# Designing a minibinder against an EthD family reductase

The target is an EthD family reductase from Chloroflexota.

Target sequence: MYKLVIIVPRQSVIHSLQEHWPKFLHLAERMPGLVRESHTRPHTYLYGMQRLELIQEFYFPDLPALEAALLSDVGQAAGSMLQEITGGRVTVLIAEHMEASLPIEATDAA

Starting binder sequence: SDETADRLFIAFLERRLEKLEEDGGDDEEQKEVIRELLRLAKEEGMTAEEAIEAVKGNKDALIEILRNNWFVFALLPAIARRQ

A model of the two together, with the target as the first chain:
């Protein structure tokens, strides 16, 4: 599975971001091939210098599906809206997403 | 990877050029910059960053070409650094 990852740093105009973010999500959710989304808000920082406001993820079955979504009219419009909301102060990346569950029996105590 | 970003850059430019040619407007400077970017990327094997650097003298056209495709712009770090 592949995902589009959007990482938004903490900004001085947080209320503007919060006001417009739902409209961006409403648009981006219409991208073709989208199978899952995830929104993460940092709660407590244990270590690190860069503070983040949120992490948004959009999941696709494979890389070609993700690429087609970005090139679609909806994807292009969502990208333009994200630029307007964030002023370009954002990190956007494509990532391969892999998951595995750890077996409980693998930690048996003697 | 850089290969995926370069492929998206080319695909974005091809789509943009196609739309500009269909519209038939006064976008000749943009079309010429797009054609040169495509030549540099496809024929000379330049990365998106290298191709953008090579045409940066056409600043107004380049900004207009890239402004409306934020996802591609954000996925190509060289493009984002021009902000």
């Amino acid at each position: 599975m592949y995902k589009l990852v959007i990482i938004v740093p903490r900004q001085s105009v947080i209320h503007s971001l919060q006001e417009h973010w739902p409209k961006f999500l409403h648009l981006a959710e219409r991208m073709p091939g989208l199978v899952r989304e995830s929104h993460t808000r940092p709660h407590t920082y244990l270590y690190g210098m860069q503070r983040l406001e949120l992490i948004q993820e959009f999941y696709f079955p494979d890389l070609p599906a993700l690429e087609a979504a970005l090139l679609s009219d909806v994807g292009q419009a969502a990208g333009s809206m994200l630029q307007e909301i964030t002023g370009g102060r954002v990190t956007v990346l494509i990532a391969e997403h892999m998951e595995a569950s750890l077996p409980i029996e693998a930690t048996d105590a003697a | 990877s850089d290969e995926t970003a370069d492929r998206l850059f080319i695909a974005f430019l091809e789509r943009r050029l196609e739309k500009l040619e269909e519209d038939g407007g006064d976008d000749e400077e943009q079309k010429e910059v797009i054609r040169e970017l495509l030549r540099l990327a496809k024929e000379e094997g330049m990365t998106a960053e290298e191709a953008i650097e090579a045409v940066k003298g056409n600043k107004d056209a380049l900004i207009e070409i890239l402004r409306n495709n934020w996802f591609v712009f954000a996925l190509l770090p060289a493009i984002a650094r021009r902000q």

Every structure and every change in binding described here comes from computer prediction, with nothing measured at the bench.

## Helix 1 and the loop at position 71

What happens with glutamine in place of Leu8, in the binder's first helix?

Result: This swap is predicted to diminish binding sharply. In the starting design, our template, Leu8 rests against the target's Glu67 and Leu71. With glutamine, the binder cannot be placed reliably on the target. A polar amide is probably a poor substitute for a hydrocarbon side chain beside the target's leucine.

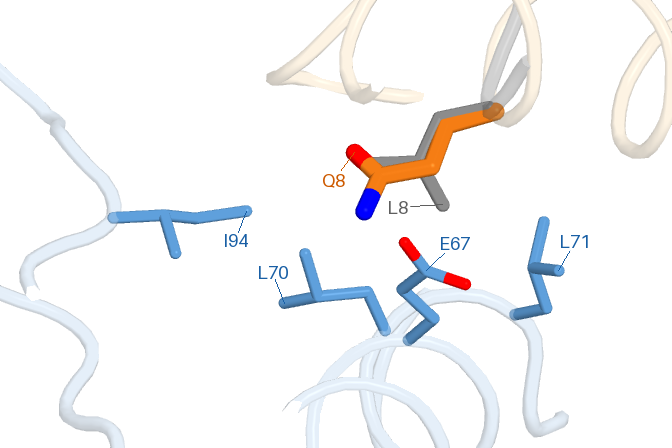
Glutamine in place of Leu8, overlaid on the earlier design's pose, with the old side chain gray, the new one orange and the target's Glu67, Leu70, Leu71 and Ile94 blue. These views use one predicted model apiece and draw its polar contacts as dashes; some don't hold up in repeat predictions, and the text doesn't count them.

How does tyrosine fare in place of Phe71, in a binder loop?

Result: The variant ranks about level with the template, which stays. Phe71 leans on the target's Leu70, whereas tyrosine, with its added hydroxyl, finds no lasting partner. Elsewhere, the binder's Thr4 gains contact with the target's Glu67. The phenylalanine's contact seems dispensable.

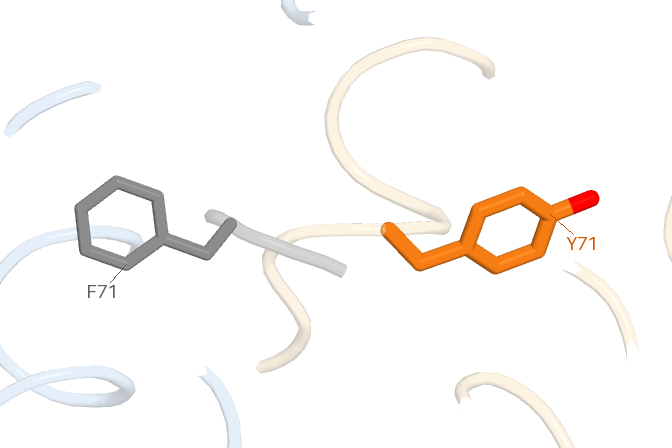
Tyrosine in place of Phe71, with the old binder overlaid on the new pose and no target residue near enough to draw.

What about alanine in place of Thr4 and phenylalanine in place of Leu8, both in helix 1?

Result: The pair ranks worse. The template's Thr4 sits against the target's Leu63, one helical turn from where Leu8 meets Glu67 and Leu71. The variant's position on the target is uncertain. Alanine may be too short or the aromatic ring too bulky, but the two effects cannot be separated.

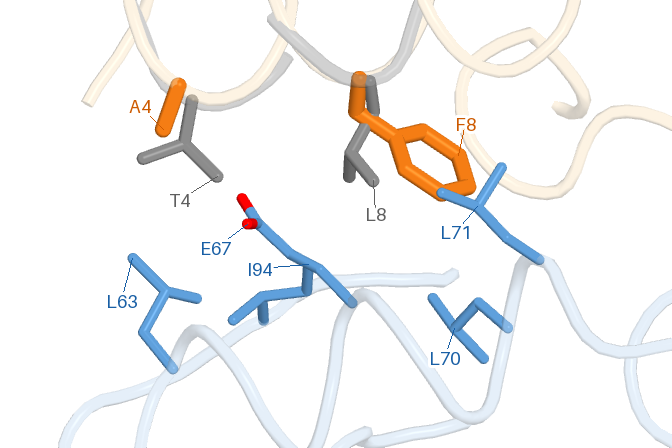
Alanine in place of Thr4 and phenylalanine in place of Leu8, with the target's Leu63, Glu67, Leu70 and Leu71.

What comes of alanine in place of Leu8 together with leucine in place of Phe71?

Result: Predicted binding drops steeply. The original side chains cover the target's Glu67, Leu71 and Leu70, and with both made smaller, no trustworthy arrangement emerges. Lost hydrophobic surface at position 8 would fit the earlier variants, though the loop swap may contribute.

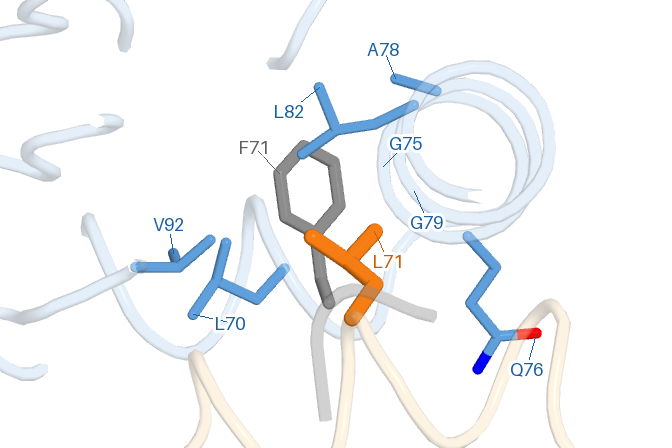
Leucine in place of Phe71, with target residues including Leu70, Gly75, Gln76 and Leu82.

And serine in place of Arg7, with isoleucine in place of its neighbor Leu8?

Result: This combination is predicted to diminish binding. Arg7 forms a salt bridge with the target's Glu67, which short, neutral serine cannot reproduce. Isoleucine is as hydrophobic as leucine, but branches closer to the backbone and may fit differently against the target's Leu71. Either could matter, and the modelled pose is too doubtful to tell.

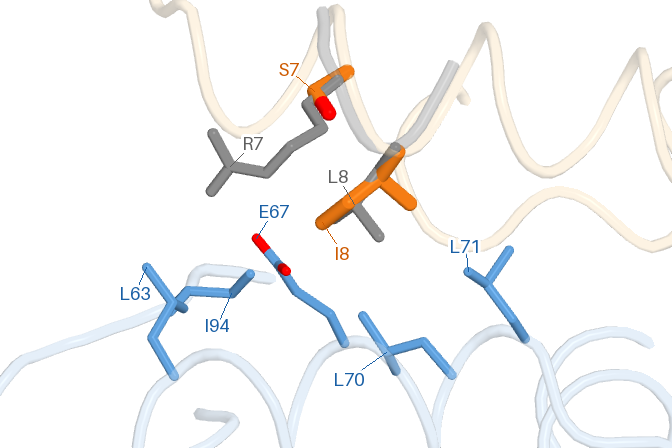
Serine in place of Arg7 and isoleucine in place of Leu8, with the target's Leu63, Glu67, Leu70 and Leu71.

## Along the face of helix 1

What does glycine do in place of Lys19, farther along the helix?

Result: The ranking hardly moves, and the template is kept. Lys19 makes a salt bridge with the target's Asp73, which disappears along with the side chain. The binder's Arg15 pairs with the same aspartate in the template, so the lysine may be redundant.

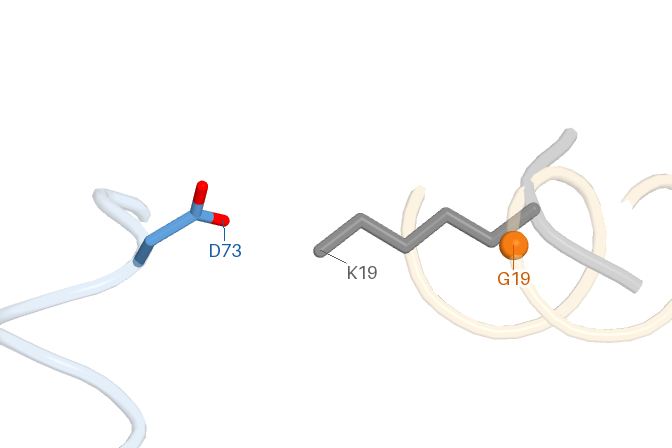
Glycine in place of Lys19, with the target's Asp73.

How does the binder respond to alanine in place of Arg7 and glutamate in place of Lys19?

Result: It ranks worse. The swaps remove the positive charges facing the target's Glu67 and Asp73, and the prediction no longer settles on a dependable pose. Since glycine is tolerated at position 19, plausible causes are the loss of Arg7, repulsion between the new glutamate and the target's Asp73, or both.

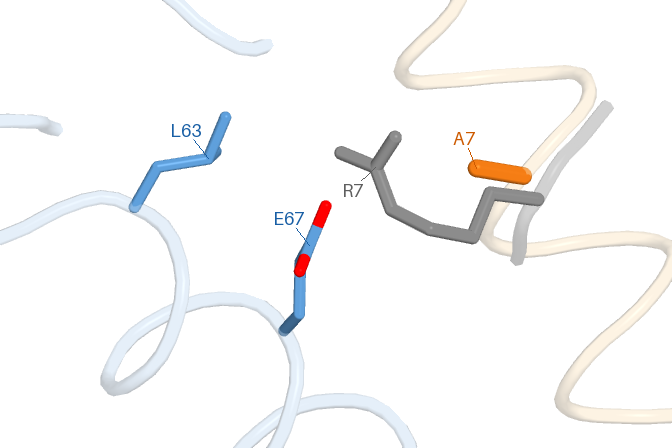
Alanine in place of Arg7, with the target's Leu63 and Glu67.

What happens with histidine in place of Leu8?

Result: A large loss of binding is predicted. Leucine's fit against the target's Glu67 and Leu71 gives way to an uncertain placement of the whole binder. Histidine is flat and polar, and like glutamine it does this damage as a lone swap. The site appears to favor a nonpolar side chain, perhaps one with leucine's particular shape.

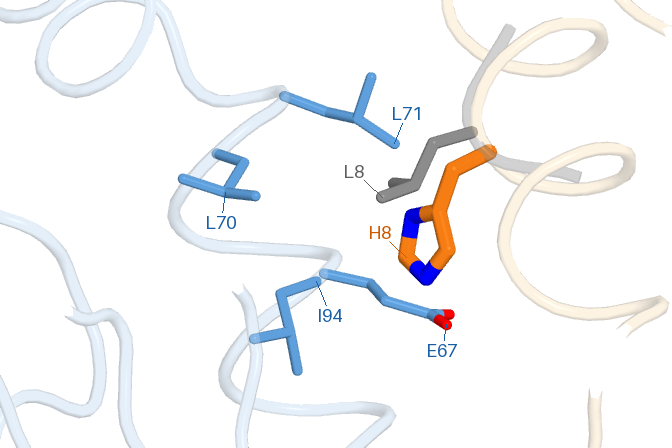
Histidine in place of Leu8, overlaid on the earlier design's pose, with the target's Glu67, Leu70, Leu71 and Ile94.

What about glycine in place of Ala11 and valine in place of Phe12, midway along the helix?

Result: Predicted binding is essentially unchanged, so neither swap is kept. Ala11 nestles against the target's Leu71, while glycine only grazes it. Phenylalanine and valine alike just brush the target's Leu71 and Gln76. Meanwhile, the binder's Thr4 picks up the target's Glu67 and its Leu8 picks up Leu70, which may offset the lost packing.

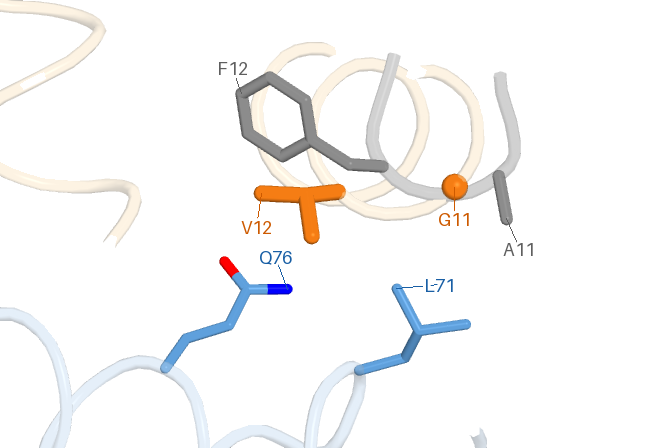
Glycine in place of Ala11 and valine in place of Phe12, with the target's Leu71 and Gln76.

What follows from asparagine in place of Lys19 and arginine in place of Gln83, at the binder's C-terminus?

Result: The variant ranks much the same, leaving the template as it is. Asparagine gives up the salt bridge to the target's Asp73, and the binder's residue 83 has no consistent partner before or after. This agrees with the glycine variant in suggesting that Lys19 contributes little.

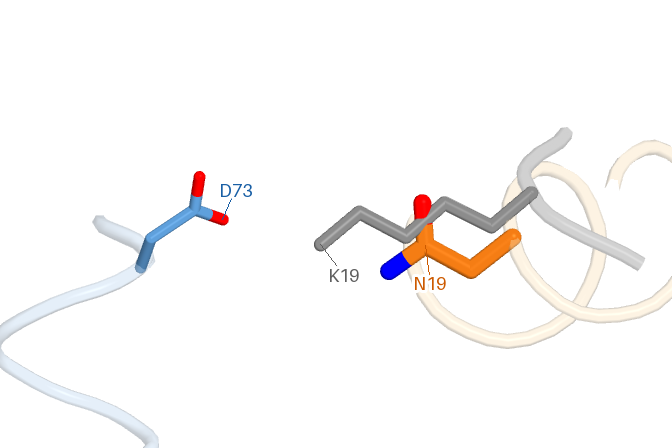
Asparagine in place of Lys19, with the target's Asp73.

## The loop, helix 5 and Arg15

How does glutamine fare in place of the loop's Phe71?

Result: It is predicted to boost binding greatly, and this variant becomes the template. Phenylalanine's contact with the target's Leu70 is lost, and glutamine makes no stable contact of its own. The contacts do not explain the gain, especially as tyrosine also lets go of Leu70 without any benefit. One possibility is that a flexible, nonaromatic side chain lets the loop settle differently.

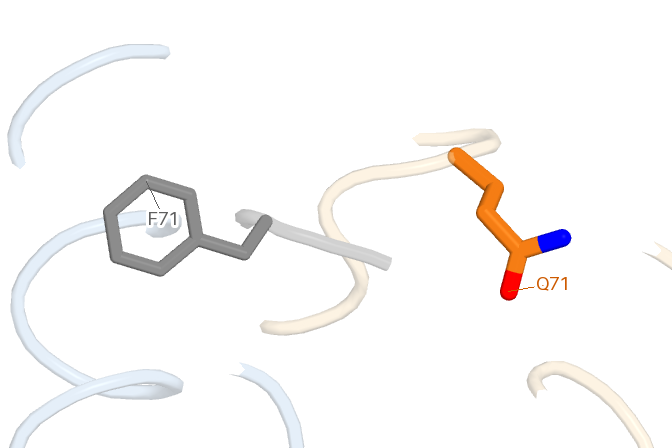
Glutamine in place of Phe71, with the old binder overlaid on the new pose and no target residue within drawing range.

What do tyrosine in place of Arg15, in helix 1, and glutamate in place of Leu76, in helix 5, do together?

Result: The variant ranks far worse. Arg15 lies against the target's Leu71, hydrogen-bonds to its backbone and forms a salt bridge with Asp73. Tyrosine instead hydrogen-bonds to Asp73 and rests on the target's Gln76. The binder's Leu76 presses against the target's Gln83, whereas glutamate only skims Gln83 and Gly88.

In the binder's loop, Asn68 trades contact with the target's Gln76 for a hydrogen bond to Ser80, and Trp70 gains contact with the target's Gly75. These gains apparently do not make up for the losses, though neither swap can be blamed alone.

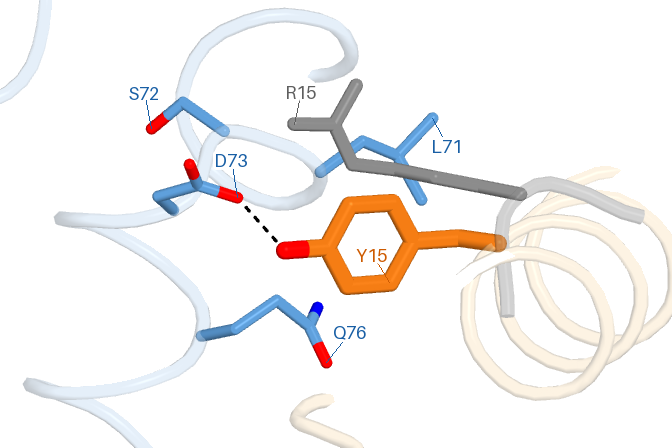
Tyrosine in place of Arg15, with the target's Leu71, Ser72, Asp73 and Gln76.

What happens with lysine in place of Phe73, in helix 5?

Result: The swap is predicted to diminish binding severely. Phe73 covers a largely nonpolar patch formed by the target's Gly79, Leu82, Gln83, Gly88 and Val90. Lysine keeps Gly79 and Gln83 and hydrogen-bonds to the Gly79 backbone, but loses the rest. The binder's Asn68 also gains a hydrogen bond to the target's Ser80. Those bonds probably cannot repay the cost of bringing a charge to this patch and giving up its hydrophobic contacts.

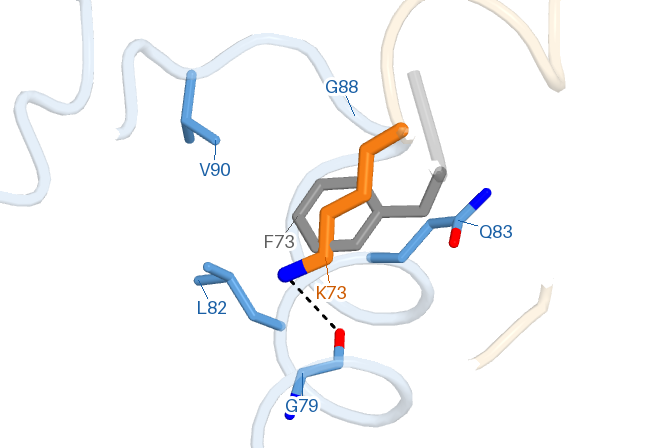
Lysine in place of Phe73, with the target's Gly79, Leu82, Gln83, Gly88 and Val90.

And methionine in place of Phe73?

Result: This variant ranks better and takes over as the template. Methionine holds on to the target's Leu82, Gln83 and Gly88 while releasing Gly79 and Val90. The gain therefore seems to reflect fit more than coverage: methionine is nonpolar, unlike lysine, and can bend to the surface in ways a rigid ring cannot.

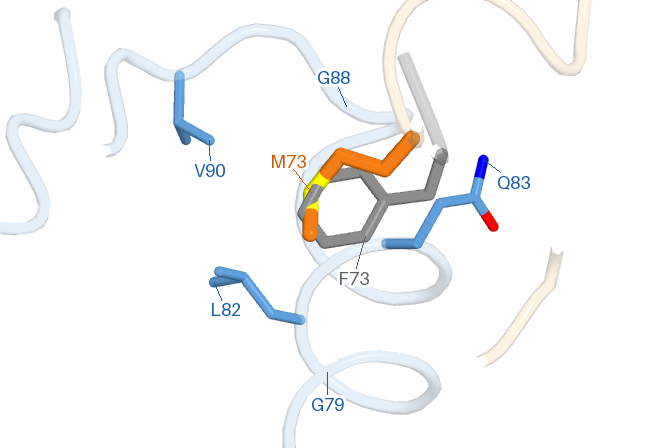
Methionine in place of Phe73, with the target's Gly79, Leu82, Gln83, Gly88 and Val90.

What does lysine do in place of Arg15, back in helix 1?

Result: There is little change in predicted binding, and arginine stays. Lysine preserves both the packing against the target's Leu71 and the hydrogen bond to its backbone, but drops the salt bridge to Asp73. This suggests that the hold on Leu71, which the tyrosine variant loses, matters more than the charge pair.

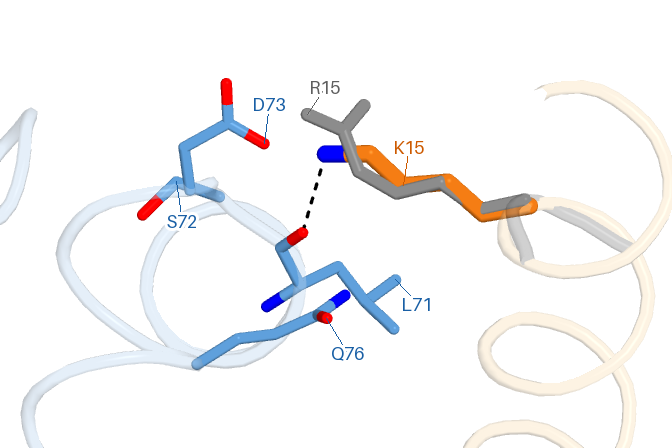
Lysine in place of Arg15, with the target's Leu71, Ser72, Asp73 and Gln76.

## Around the target's Gln76 and Gly79

What comes of glycine in place of Asn68, in the loop, with serine in place of Ala74, in helix 5?

Result: Together they are predicted to boost binding, and both enter the template. Asn68 rests on the target's Gln76, while glycine lightly touches Gly75, Gln76, Gly79 and Ser80. Serine, like alanine, only grazes the target's Gly88. Elsewhere, the binder's Arg16 gains a hydrogen bond to the target's Gln76, and Met73 now reaches Gly79. Removing the asparagine side chain may make room for this, but neither swap is tested alone.

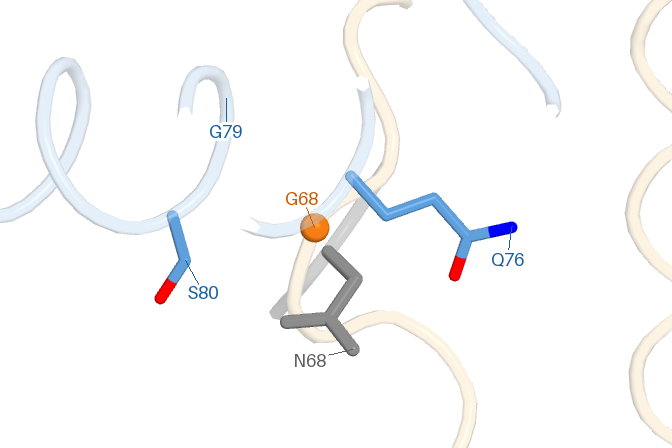
Glycine in place of Asn68, with the target's Gln76, Gly79 and Ser80.

How about glycine in place of Arg67, in the binder, with phenylalanine in place of Met73?

Result: This pairing ranks worse. Position 67 makes only glancing contact with the target's Gln76 and Ser80 either way. Phenylalanine keeps the target's Leu82 and Gln83 and adds Val90, but loses Gly79 and Gly88. The binder's Gly68 also gains a backbone hydrogen bond to the target's Ser80. The decline fits the earlier preference for methionine, although a second consecutive glycine might also loosen the backbone.

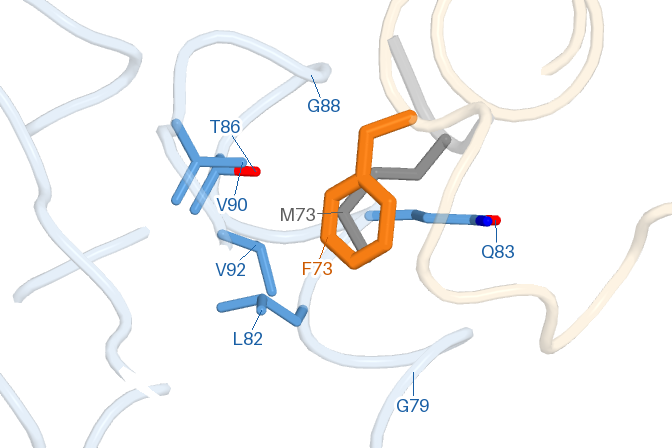
Phenylalanine in place of Met73, with target residues including Gly79, Leu82, Gln83, Gly88 and Val90.

What happens with aspartate in place of Arg16, in helix 1?

Result: Predicted binding falls. Arg16 hydrogen-bonds to the target's Gln76, while the shorter, negatively charged aspartate has no persistent contact. The binder's Gly68 and Asn69 gain backbone hydrogen bonds to the target's Gln83, hinting at a shifted loop, but these apparently do not compensate.

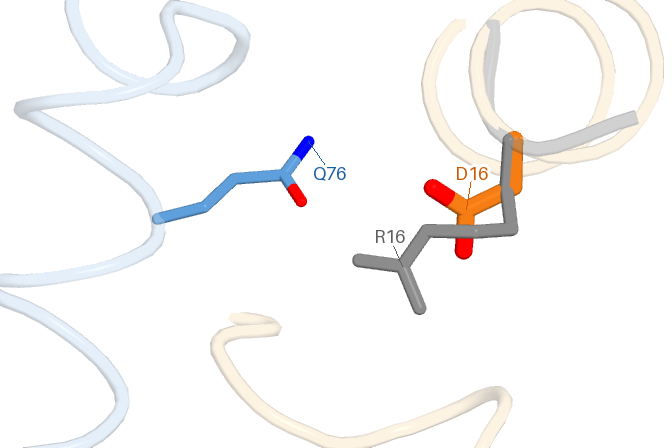
Aspartate in place of Arg16, with the target's Gln76.

## The whole interface

The best design carries glycine in place of Asn68, glutamine in place of Phe71, methionine in place of Phe73 and serine in place of Ala74. It ranks far better than the start, and its interface is predicted with confidence.

Final binder sequence: SDETADRLFIAFLERRLEKLEEDGGDDEEQKEVIRELLRLAKEEGMTAEEAIEAVKGNKDALIEILRGNWQVMSLLPAIARRQ

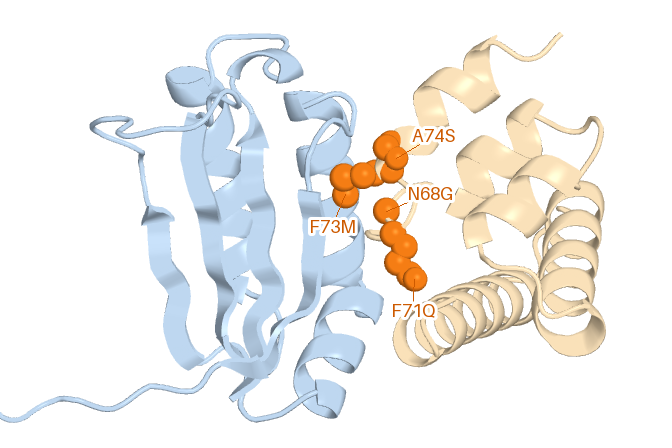
The final complex, with the target pale blue, the binder pale orange and the side chains that differ from the start as orange spheres.

On helix 1, the predictions favor leucine at position 8, against the target's Glu67 and Leu71. They favor a long, positive side chain at 15 to hold the target's Leu71, and arginine over aspartate at 16 to reach Gln76. Thr4 and Arg7, facing the target's Leu63 and Glu67, look worth keeping, though both are only changed alongside other swaps. Binder positions 11, 12 and 19 tolerate smaller residues.

In the loop, the binder's Trp70 lies against the target's Leu4, Ile6, Phe24, Leu70, Ala78, Gly79, Leu82 and Val92, and hydrogen-bonds to the Gly75 backbone. It looks like a hydrophobic anchor, although no variant tests it. Beside it, the predictions favor glutamine over an aromatic ring at 71, and glycine at 68 paired with serine at 74. In helix 5, they favor flexible, nonpolar methionine at 73, against the target's Leu82, Gln83 and Gly88, with the binder's Leu76 retained against Gln83.

The clearest things to avoid, by these predictions, are a polar side chain at binder position 8, lysine at 73 and aspartate at 16, along with tyrosine at 15 combined with glutamate at 76.